The target is the DUF3106 domain-containing protein from Alteromonadales, and the binder is a 67-residue minibinder.
Target sequence: MKIKTLLTSSLLAISLTASLTVSANQVAGANKTNPLAIPLQAHTAKDMWESFFNQCWSYDFVEKEELESSLTAWQKRNANRWQVYWLLLEQAADQNEAFNASYTKFKKQSLARAQQQAKSQHAKFDEAGKKQLCDKLVVMLNDPRSDLPEDTTKKTQKKNQEGVAVIGK
Starting binder sequence: EDDEEEEEEFEVILDSYFKDGPDLVVIYFFKYFFIRIFKRFDPDVDEDVLEELKEEFEEELEEIEEE

Here is the predicted structure of the unmutated complex.
């Protein structure tokens, strides 16, 4: 009944070739995953964390120094990984107009959705509840479990994170 | 294990929708982002809260698919 991970991954890689056309990375046909899937997920995650931060930043009852410090820590931990992913996405967009069109819509929708989600989630609570959400955000941003997803689908394993060197020239 | 299923589902969603419906991709990614965050950071979260969140995303997805 349940699809095994390996079988599902193989089917996805085949489909990805037809979807992105610009990605010559799939010429070998053995690529089981979309090389932009993790970068796109990371983009969404970054938009969410920063949008929840901005929602909390708008309040006068929040400990601003602690909140700002938590986002700074998160950004510092994730700067190199995000730079790698951002370059991959921008290069793919430069190389293919169809991808660029979809990616432009994705970026706009991801940010708008993140902002709307942060606003609507906070709207469910009074001031005390809003403050509690912001206190939780501080804890999460300081916790490495909130870090951007690691690219483990490309056999990167525990390879030293030389992402910029791998992607940039 | 749960992360593996999410990863596989993300790739299916991307293959199926990114070209023509990047807004659908965004909604799916946000759904799994929130479920993952609740499971990782609040293991005592009420299952009814998680189910309500899932229903909200599924309702939104159905509305978009009907356009």
């Amino acid at each position: 009944m349940k699809i095994k991970t390996l079988l599902t991954s193989s089917l996805l890689a085949i489909s990805l070739t037809a979807s992105l056309t610009v990605s010559a990375n799939q010429v070998a046909g053995a690529n089981k995953t979309n090389p932009l899937a993790i970068p796109l997920q990371a983009h969404t995650a970054k938009d969410m964390w920063e949008s929840f931060f901005n929602q909390c930043w708008s309040y006068d009852f929040v400990e601003k120094e602690e909140l700002e410090s938590s986002l700074t820590a998160w950004q510092k931990r994730n700067a190199n990984r995000w730079q790698v992913y951002w370059l991959l996405l921008e290069q793919a967009a430069d190389q293919n107009e169809a991808f660029n069109a979809s990616y432009t819509k994705f970026k706009k929708q991801s940010l708008a959705r993140a902002q709307q989600q942060a606003k609507s989630q906070h709207a469910k609570f009074d001031e005390a509840g809003k403050k509690q959400l912001c206190d939780k955000l501080v804890v999460m941003l300081n916790d490495p479990r909130s870090d951007l997803p690691e690219d483990t689908t490309k056999k990167t394993q525990k390879k030293n994170q030389e992402g910029v060197a791998v992607i940039g020239k | 294990e749960d992360d593996e299923e999410e990863e596989e589902e993300f790739e299916v969603i991307l293959d199926s929708y990114f070209k023509d419906g990047p807004d659908l991709v965004v909604i799916y990614f946000f759904k799994y982002f929130f479920i993952r965050i609740f499971k990782r950071f609040d293991p005592d979260v009420d299952e009814d809260v998680l189910e309500e969140l899932k229903e909200e995303f599924e309702e939104e997805l159905e509305e978009i698919e009907e356009e």
Every structure and every ranking here is computed; no binding experiment stands behind any of them.

Q: The reference is the best-ranked design so far, at first the starting binder. In trial 1, what do two edits in the binder's helix 2 do together: P to L at position 22 and F to P at position 30?

A: The pair ranks far worse, so the reference stays. In the reference, P22 touches the target's K105 and F106, while F30 lies against the target's T44, M48, R113 and A114. The variant has no reliable predicted placement on the target. Proline tends to disrupt a helix, so P30 is a plausible cause, but the trial cannot separate the two edits.

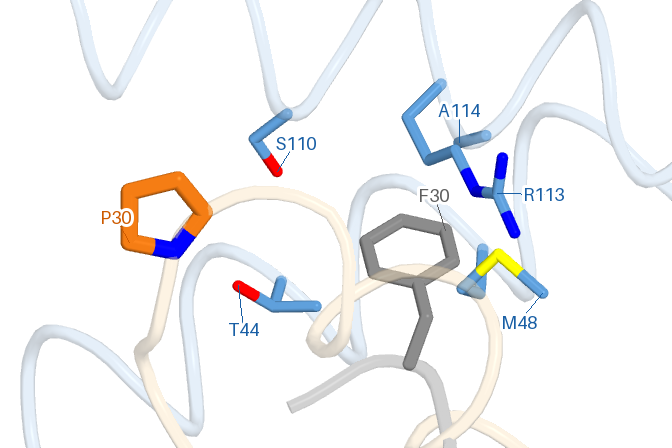
Close-up of F30P, with the old side chain gray, the new one orange and the target's T44, M48, S110, R113 and A114 blue; the variant is laid onto the earlier design's pose. In every panel, a dashed line is a polar contact in that particular model; the text goes by what most predictions agree on, which may be fewer bonds.

Q: Trial 2 turns to helix 1 of the binder. What follows from F to H at position 18?

A: The edit is predicted to destabilize the complex, and the reference is unchanged. F18 sits among the target's L40, F99, S102, Y103 and F106, a largely hydrophobic and aromatic group. With H18 the model no longer places the binder dependably. Histidine is more polar than phenylalanine, which probably suits these neighbors less well.

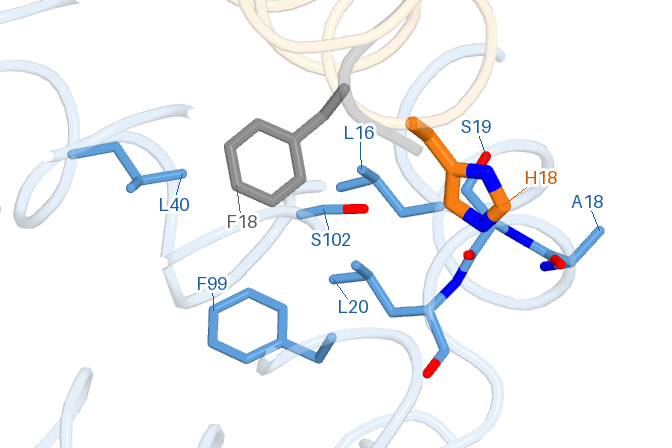
Close-up of F18H, with the target's L16, A18, S19, L20, L40, F99 and S102 drawn and the variant laid onto the earlier design's pose.

Q: Trial 3 shortens an acidic side chain near the start of helix 1. How does E to D at position 7 fare?

A: It ranks about level with the reference, which is kept. E7 has only a marginal contact with the target's T152, and D7 has no lasting one. The binder's pose shifts, but the charge is the same and little contact was at stake, which may be why so little changes.

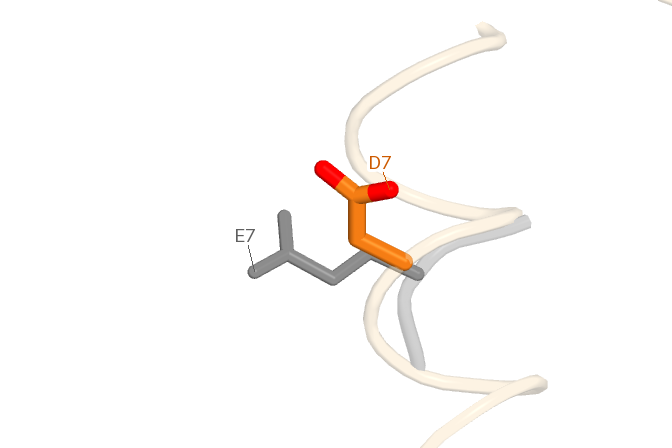
Close-up of E7D, with the old binder laid onto the new pose; no target residue is close enough to be drawn.

Q: Trial 4 returns to position 18, this time with a hydrophobic replacement. What does F to L do there?

A: It is inferior by the score, and F18 stays in the reference. The contacts at stake are again those with the target's L40, F99, S102, Y103 and F106, and again no trustworthy pose emerges. Leucine is hydrophobic but smaller and has no ring; histidine has a ring but is more polar. Taken together, the two trials suggest that this site favors a side chain both large and hydrophobic.

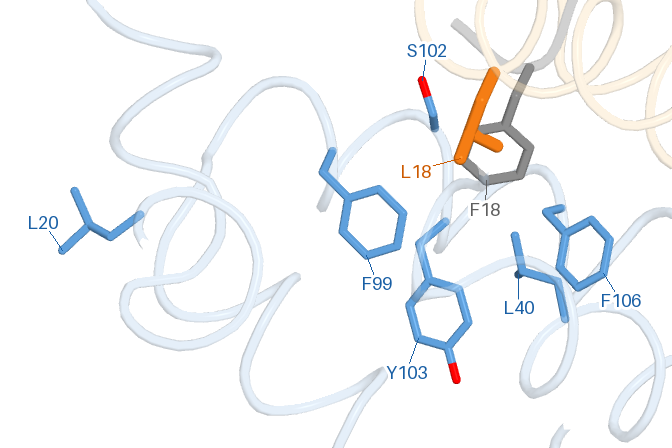
Close-up of F18L, with the target's L20, L40, F99, S102, Y103 and F106 drawn.

Q: Trial 5 joins F to M at position 34, in helix 2, with E to K at position 60, in helix 3. What is the result?

A: The pair is computed to be highly favorable, ranking far better, and both edits enter the reference. F34 touches the target's M48, F52 and Q117; M34 keeps M48 and F52 and reaches Q121 instead of Q117. E60 forms a salt bridge with the target's R113, whereas K60 hydrogen-bonds to the target's Q117. The pose also shifts, and the binder's E11 gains a hydrogen bond to the backbone of the target's N34. Methionine is flexible and hydrophobic, which fits the contacts it keeps, but the gain belongs to the pair.

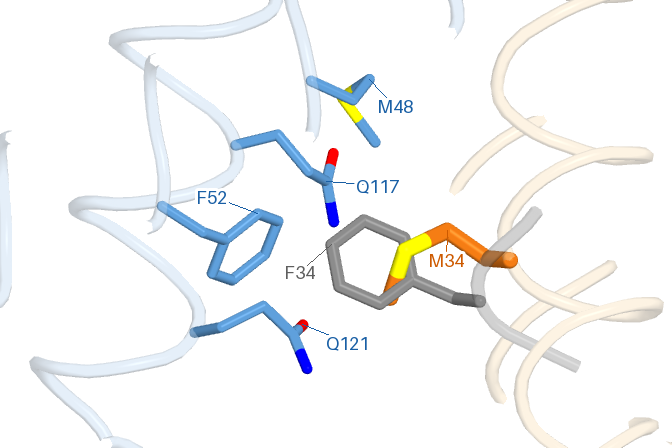
Close-up of F34M, with the target's M48, F52, Q117 and Q121 drawn.

Q: Trial 6 trims a large side chain in helix 2. What happens with F to A at position 29?

A: The edit is predicted to destabilize the complex strongly, and F29 remains in the reference. F29 covers the target's L40, Q41 and T44, while A29 reaches only T44. The binder shifts, and E11 loses its contacts with the target's N34. The likely reason is the loss of hydrophobic surface, since alanine is far smaller.

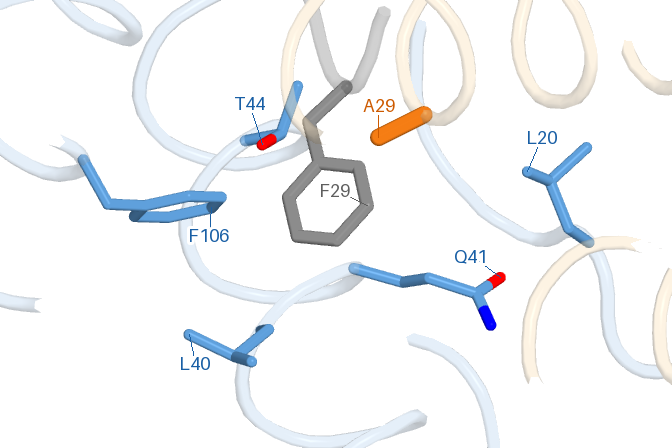
Close-up of F29A, with the target's L20, L40, Q41, T44 and F106 drawn.

Q: Trial 7 makes two conservative edits in helix 2: D to E at position 23 and I to L at position 37. Does the reference change?

A: It does not, because the pair ranks worse. E23 still touches the target's Q109, as D23 does, and L37 still touches W49 and M140, as I37 does. What disappears lies in helix 3: the salt bridge from E56 to the target's K124 and the contact of F57 with Q117. Those losses may contribute, but neither edit can be singled out.

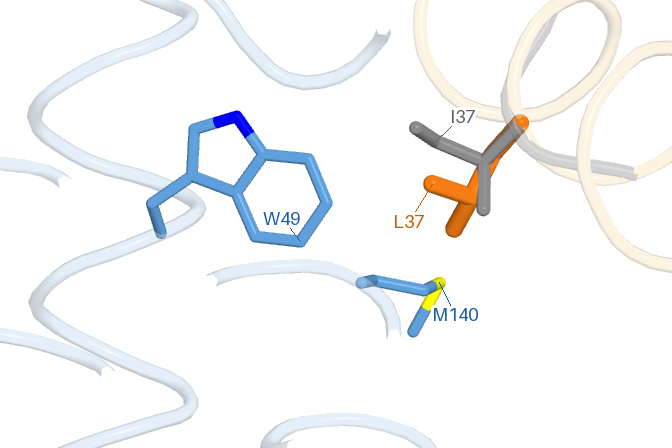
Close-up of I37L, with the target's W49 and M140 drawn and the old binder laid onto the new pose.

Q: Trial 8 puts polar side chains at two hydrophobic positions: I to Q at position 27, in helix 2, and F to E at position 57, in helix 3. How does the variant rank?

A: Far worse, so both original residues stay. I27 lies against the target's R113 and F57 against its Q117. The variant yields no dependable pose. Losing two hydrophobic side chains at once is a plausible reason, though the trial does not show which matters more.

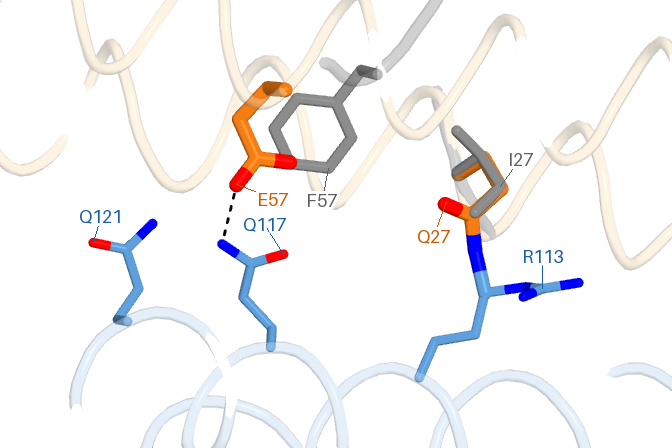
Close-up of F57E and I27Q, with the target's R113, Q117 and Q121 drawn.

Q: Trial 9 introduces a charge in the middle of helix 2. What does F to K at position 33 do?

A: It is computed to be strongly unfavorable, and the reference stands. F33 rests on the target's A45, M48 and W49, and with K33 the predicted placement becomes unreliable. A charged lysine probably suits this hydrophobic patch poorly.

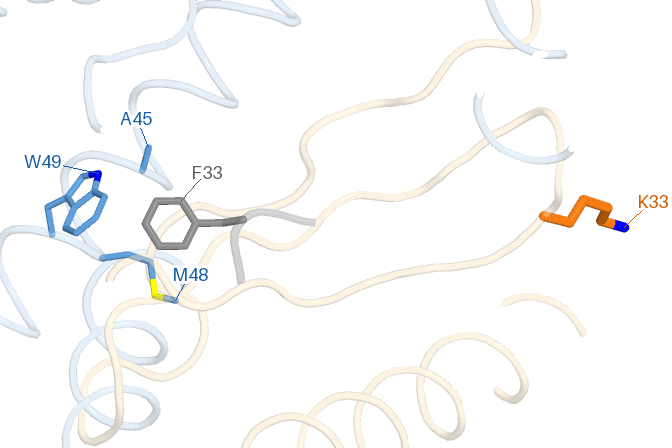
Close-up of F33K, with the target's A45, M48 and W49 drawn and the variant laid onto the earlier design's pose.

Q: Trial 10 edits helix 1 twice, with E to S at position 8 and L to M at position 14. What comes of it?

A: The variant is far inferior by the score and is not carried forward. Position 8 has no stable target contact before or after, and M14 touches the target's A37 and L40 just as L14 does. The pose shifts, and two contacts elsewhere are lost: V25 with the target's F106 and F57 with its Q117. The contacts do not clearly explain so large a drop, nor which edit causes it.

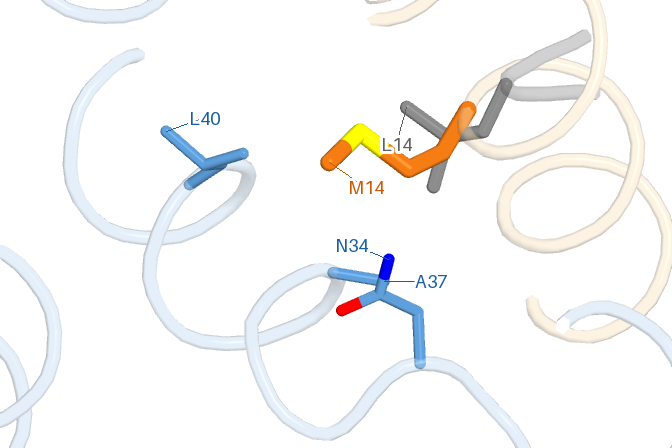
Close-up of L14M, with the target's N34, A37 and L40 drawn and the old binder laid onto the new pose.

Q: Trial 11 revisits position 30 in helix 2. What does F to Q do?

A: It ranks better and joins the reference. F30 touches the target's T44, M48, S110, R113 and A114, while Q30 keeps only M48 and R113. Fewer contacts go with a better rank here, perhaps because a polar side chain suits surroundings that are themselves partly polar.

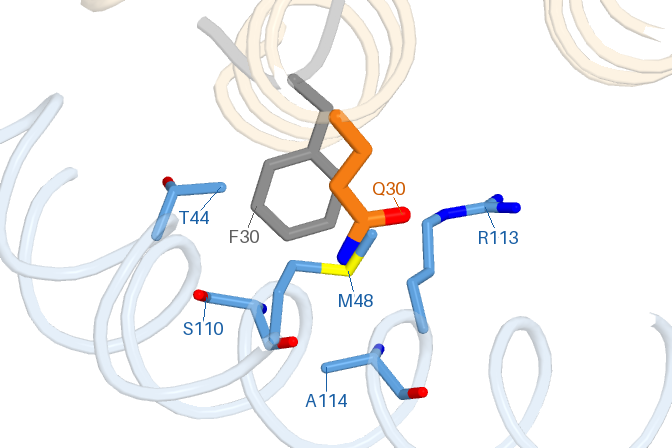
Close-up of F30Q, with the target's T44, M48, S110, R113 and A114 drawn.

Q: Trial 12 moves to the loop after helix 2. What does D to Y at position 42 bring?

A: No real change in rank, so D42 stays. D42 is only loosely near the target's K136; Y42 lies against it, and the backbone of F41 gains a hydrogen bond to the same lysine. The added contacts bring no predicted benefit, and nothing in them explains why.

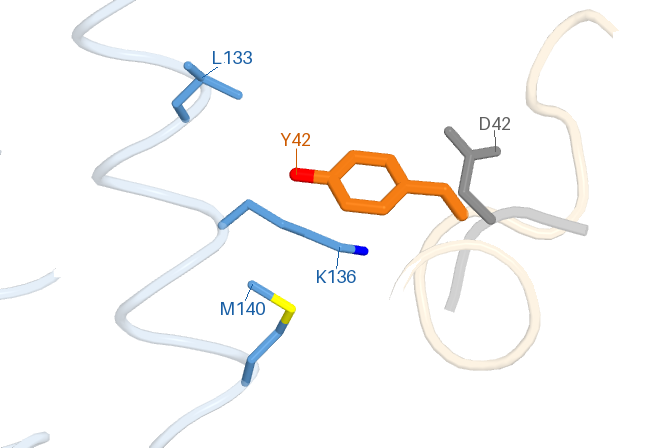
Close-up of D42Y, with the target's L133, K136 and M140 drawn.

Q: Trial 13 goes back to helix 1. How does F to M at position 10 compare with the reference?

A: It is predicted to stabilize the complex, and M10 is carried forward. Both side chains touch the target's Q41. As the pose shifts, E7 gains a hydrogen bond to Q41, D15 gains one to N34, and E11 now touches A37. These new, mostly polar contacts nearby may account for the improvement.

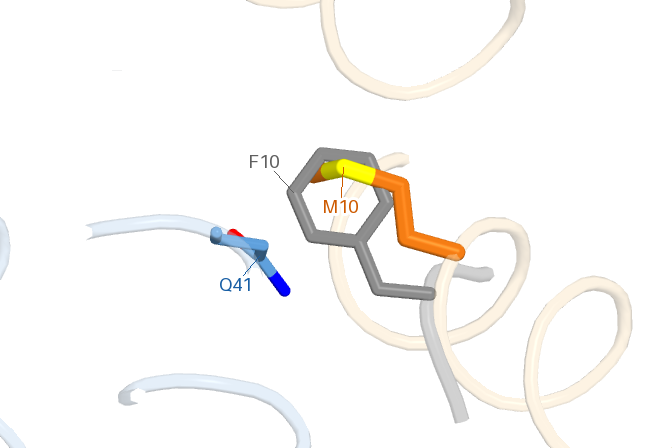
Close-up of F10M, with the target's Q41 drawn.

Q: Trial 14 swaps a charged residue near the end of helix 1 for a hydrophobic one. What does K to L at position 19 do?

A: It ranks about the same, and K19 stays. The hydrogen bond to the target's S102 comes from the binder's backbone, so it survives the edit. L19 adds contact with A98, while E11 loses its hydrogen bond to the backbone of N34; the gain and the loss may roughly cancel.

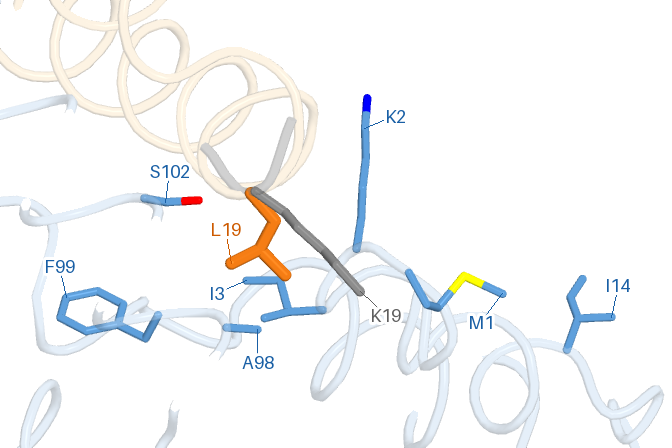
Close-up of K19L, with the target's M1, K2, I3, I14, A98, F99 and S102 drawn.

Q: Trial 15 reverses a charge in helix 3. What is the effect of E to K at position 59?

A: The score hardly moves, and E59 is kept. Neither side chain has a steady contact with the target, which fits the small effect. The pose does shift, and Q30 loses a hydrogen bond to the backbone of the target's S110.

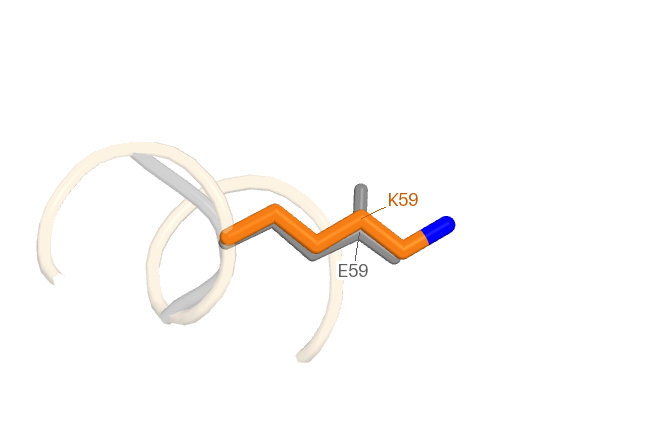
Close-up of E59K, with the old binder laid onto the new pose; no target residue is close enough to be drawn.

Q: Trial 16 repeats E to K at position 59 and adds I to F at position 13, in helix 1. Where does that leave the variant?

A: It ranks worse, and the reference is unchanged. Since E59K alone is about neutral, I13F is the likelier source of the drop. Neither position has a steady target contact, and the Q30 hydrogen bond to S110 is lost here just as in trial 15, so the contacts do not explain the difference.

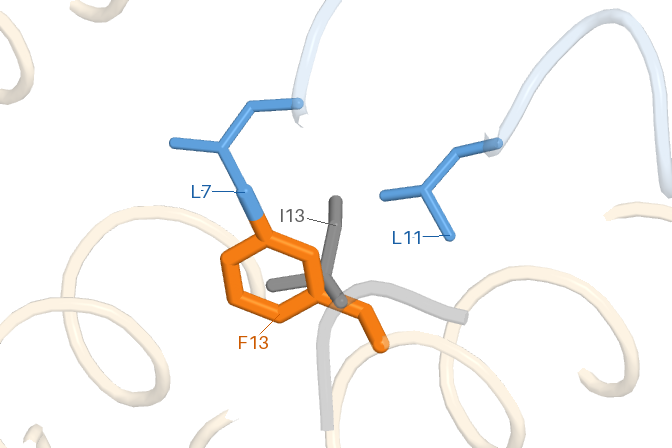
Close-up of I13F, with the target's L7 and L11 drawn.

Q: Which design ends up as the overall best?

A: It is the reference from trial 13, which carries F10M, F30Q, F34M and E60K and ranks far better than the starting binder.
Final binder sequence: EDDEEEEEEMEVILDSYFKDGPDLVVIYFQKYFMIRIFKRFDPDVDEDVLEELKEEFEEKLEEIEEE

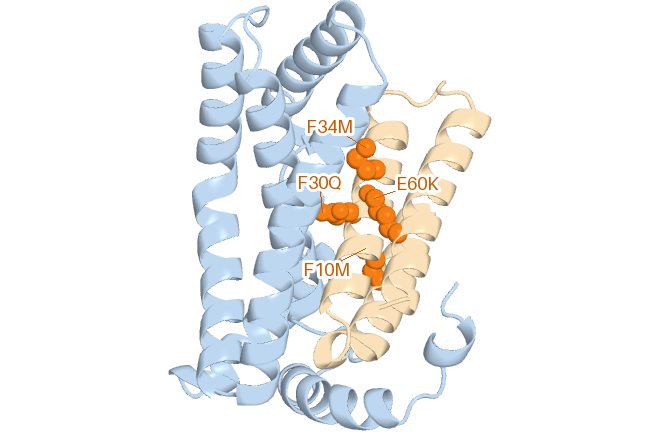
The whole final complex, with the target pale blue, the binder pale orange and the side chains that differ from the start shown as orange spheres.

Q: What does this target want from a binder?

A: The predictions favor a hydrophobic core carried by helices 1 and 2. Position 18 wants phenylalanine, set among the target's L40, F99, S102, Y103 and F106; both smaller leucine and more polar histidine rank worse. Position 29 wants a large hydrophobic side chain over L40, Q41 and T44, and position 33 wants one over A45, M48 and W49, where lysine does badly. Methionine serves at position 10 beside Q41, and probably at position 34 against M48 and F52, though there it was tried only together with E60K.

Around that core, polar groups have a place. Glutamine at position 30 ranks above phenylalanine, and in the final model it hydrogen-bonds to the backbone of S110. E7, E11 and D15 hydrogen-bond to Q41, N34 or both the side chains and backbone nearby, and K60 bonds to Q117.

What to avoid is a proline within helix 2, a charge against the hydrophobic patch, and polar replacements at 27 and 57 together, with the caution that the proline and the 27/57 pair were tested only in combination. Mild swaps are not automatically safe: the pairs D23E with I37L and E8S with L14M both rank worse while keeping their direct contacts. Positions 7, 19, 42 and 59 tolerate the single edits tried, so they offer little predicted gain from those changes.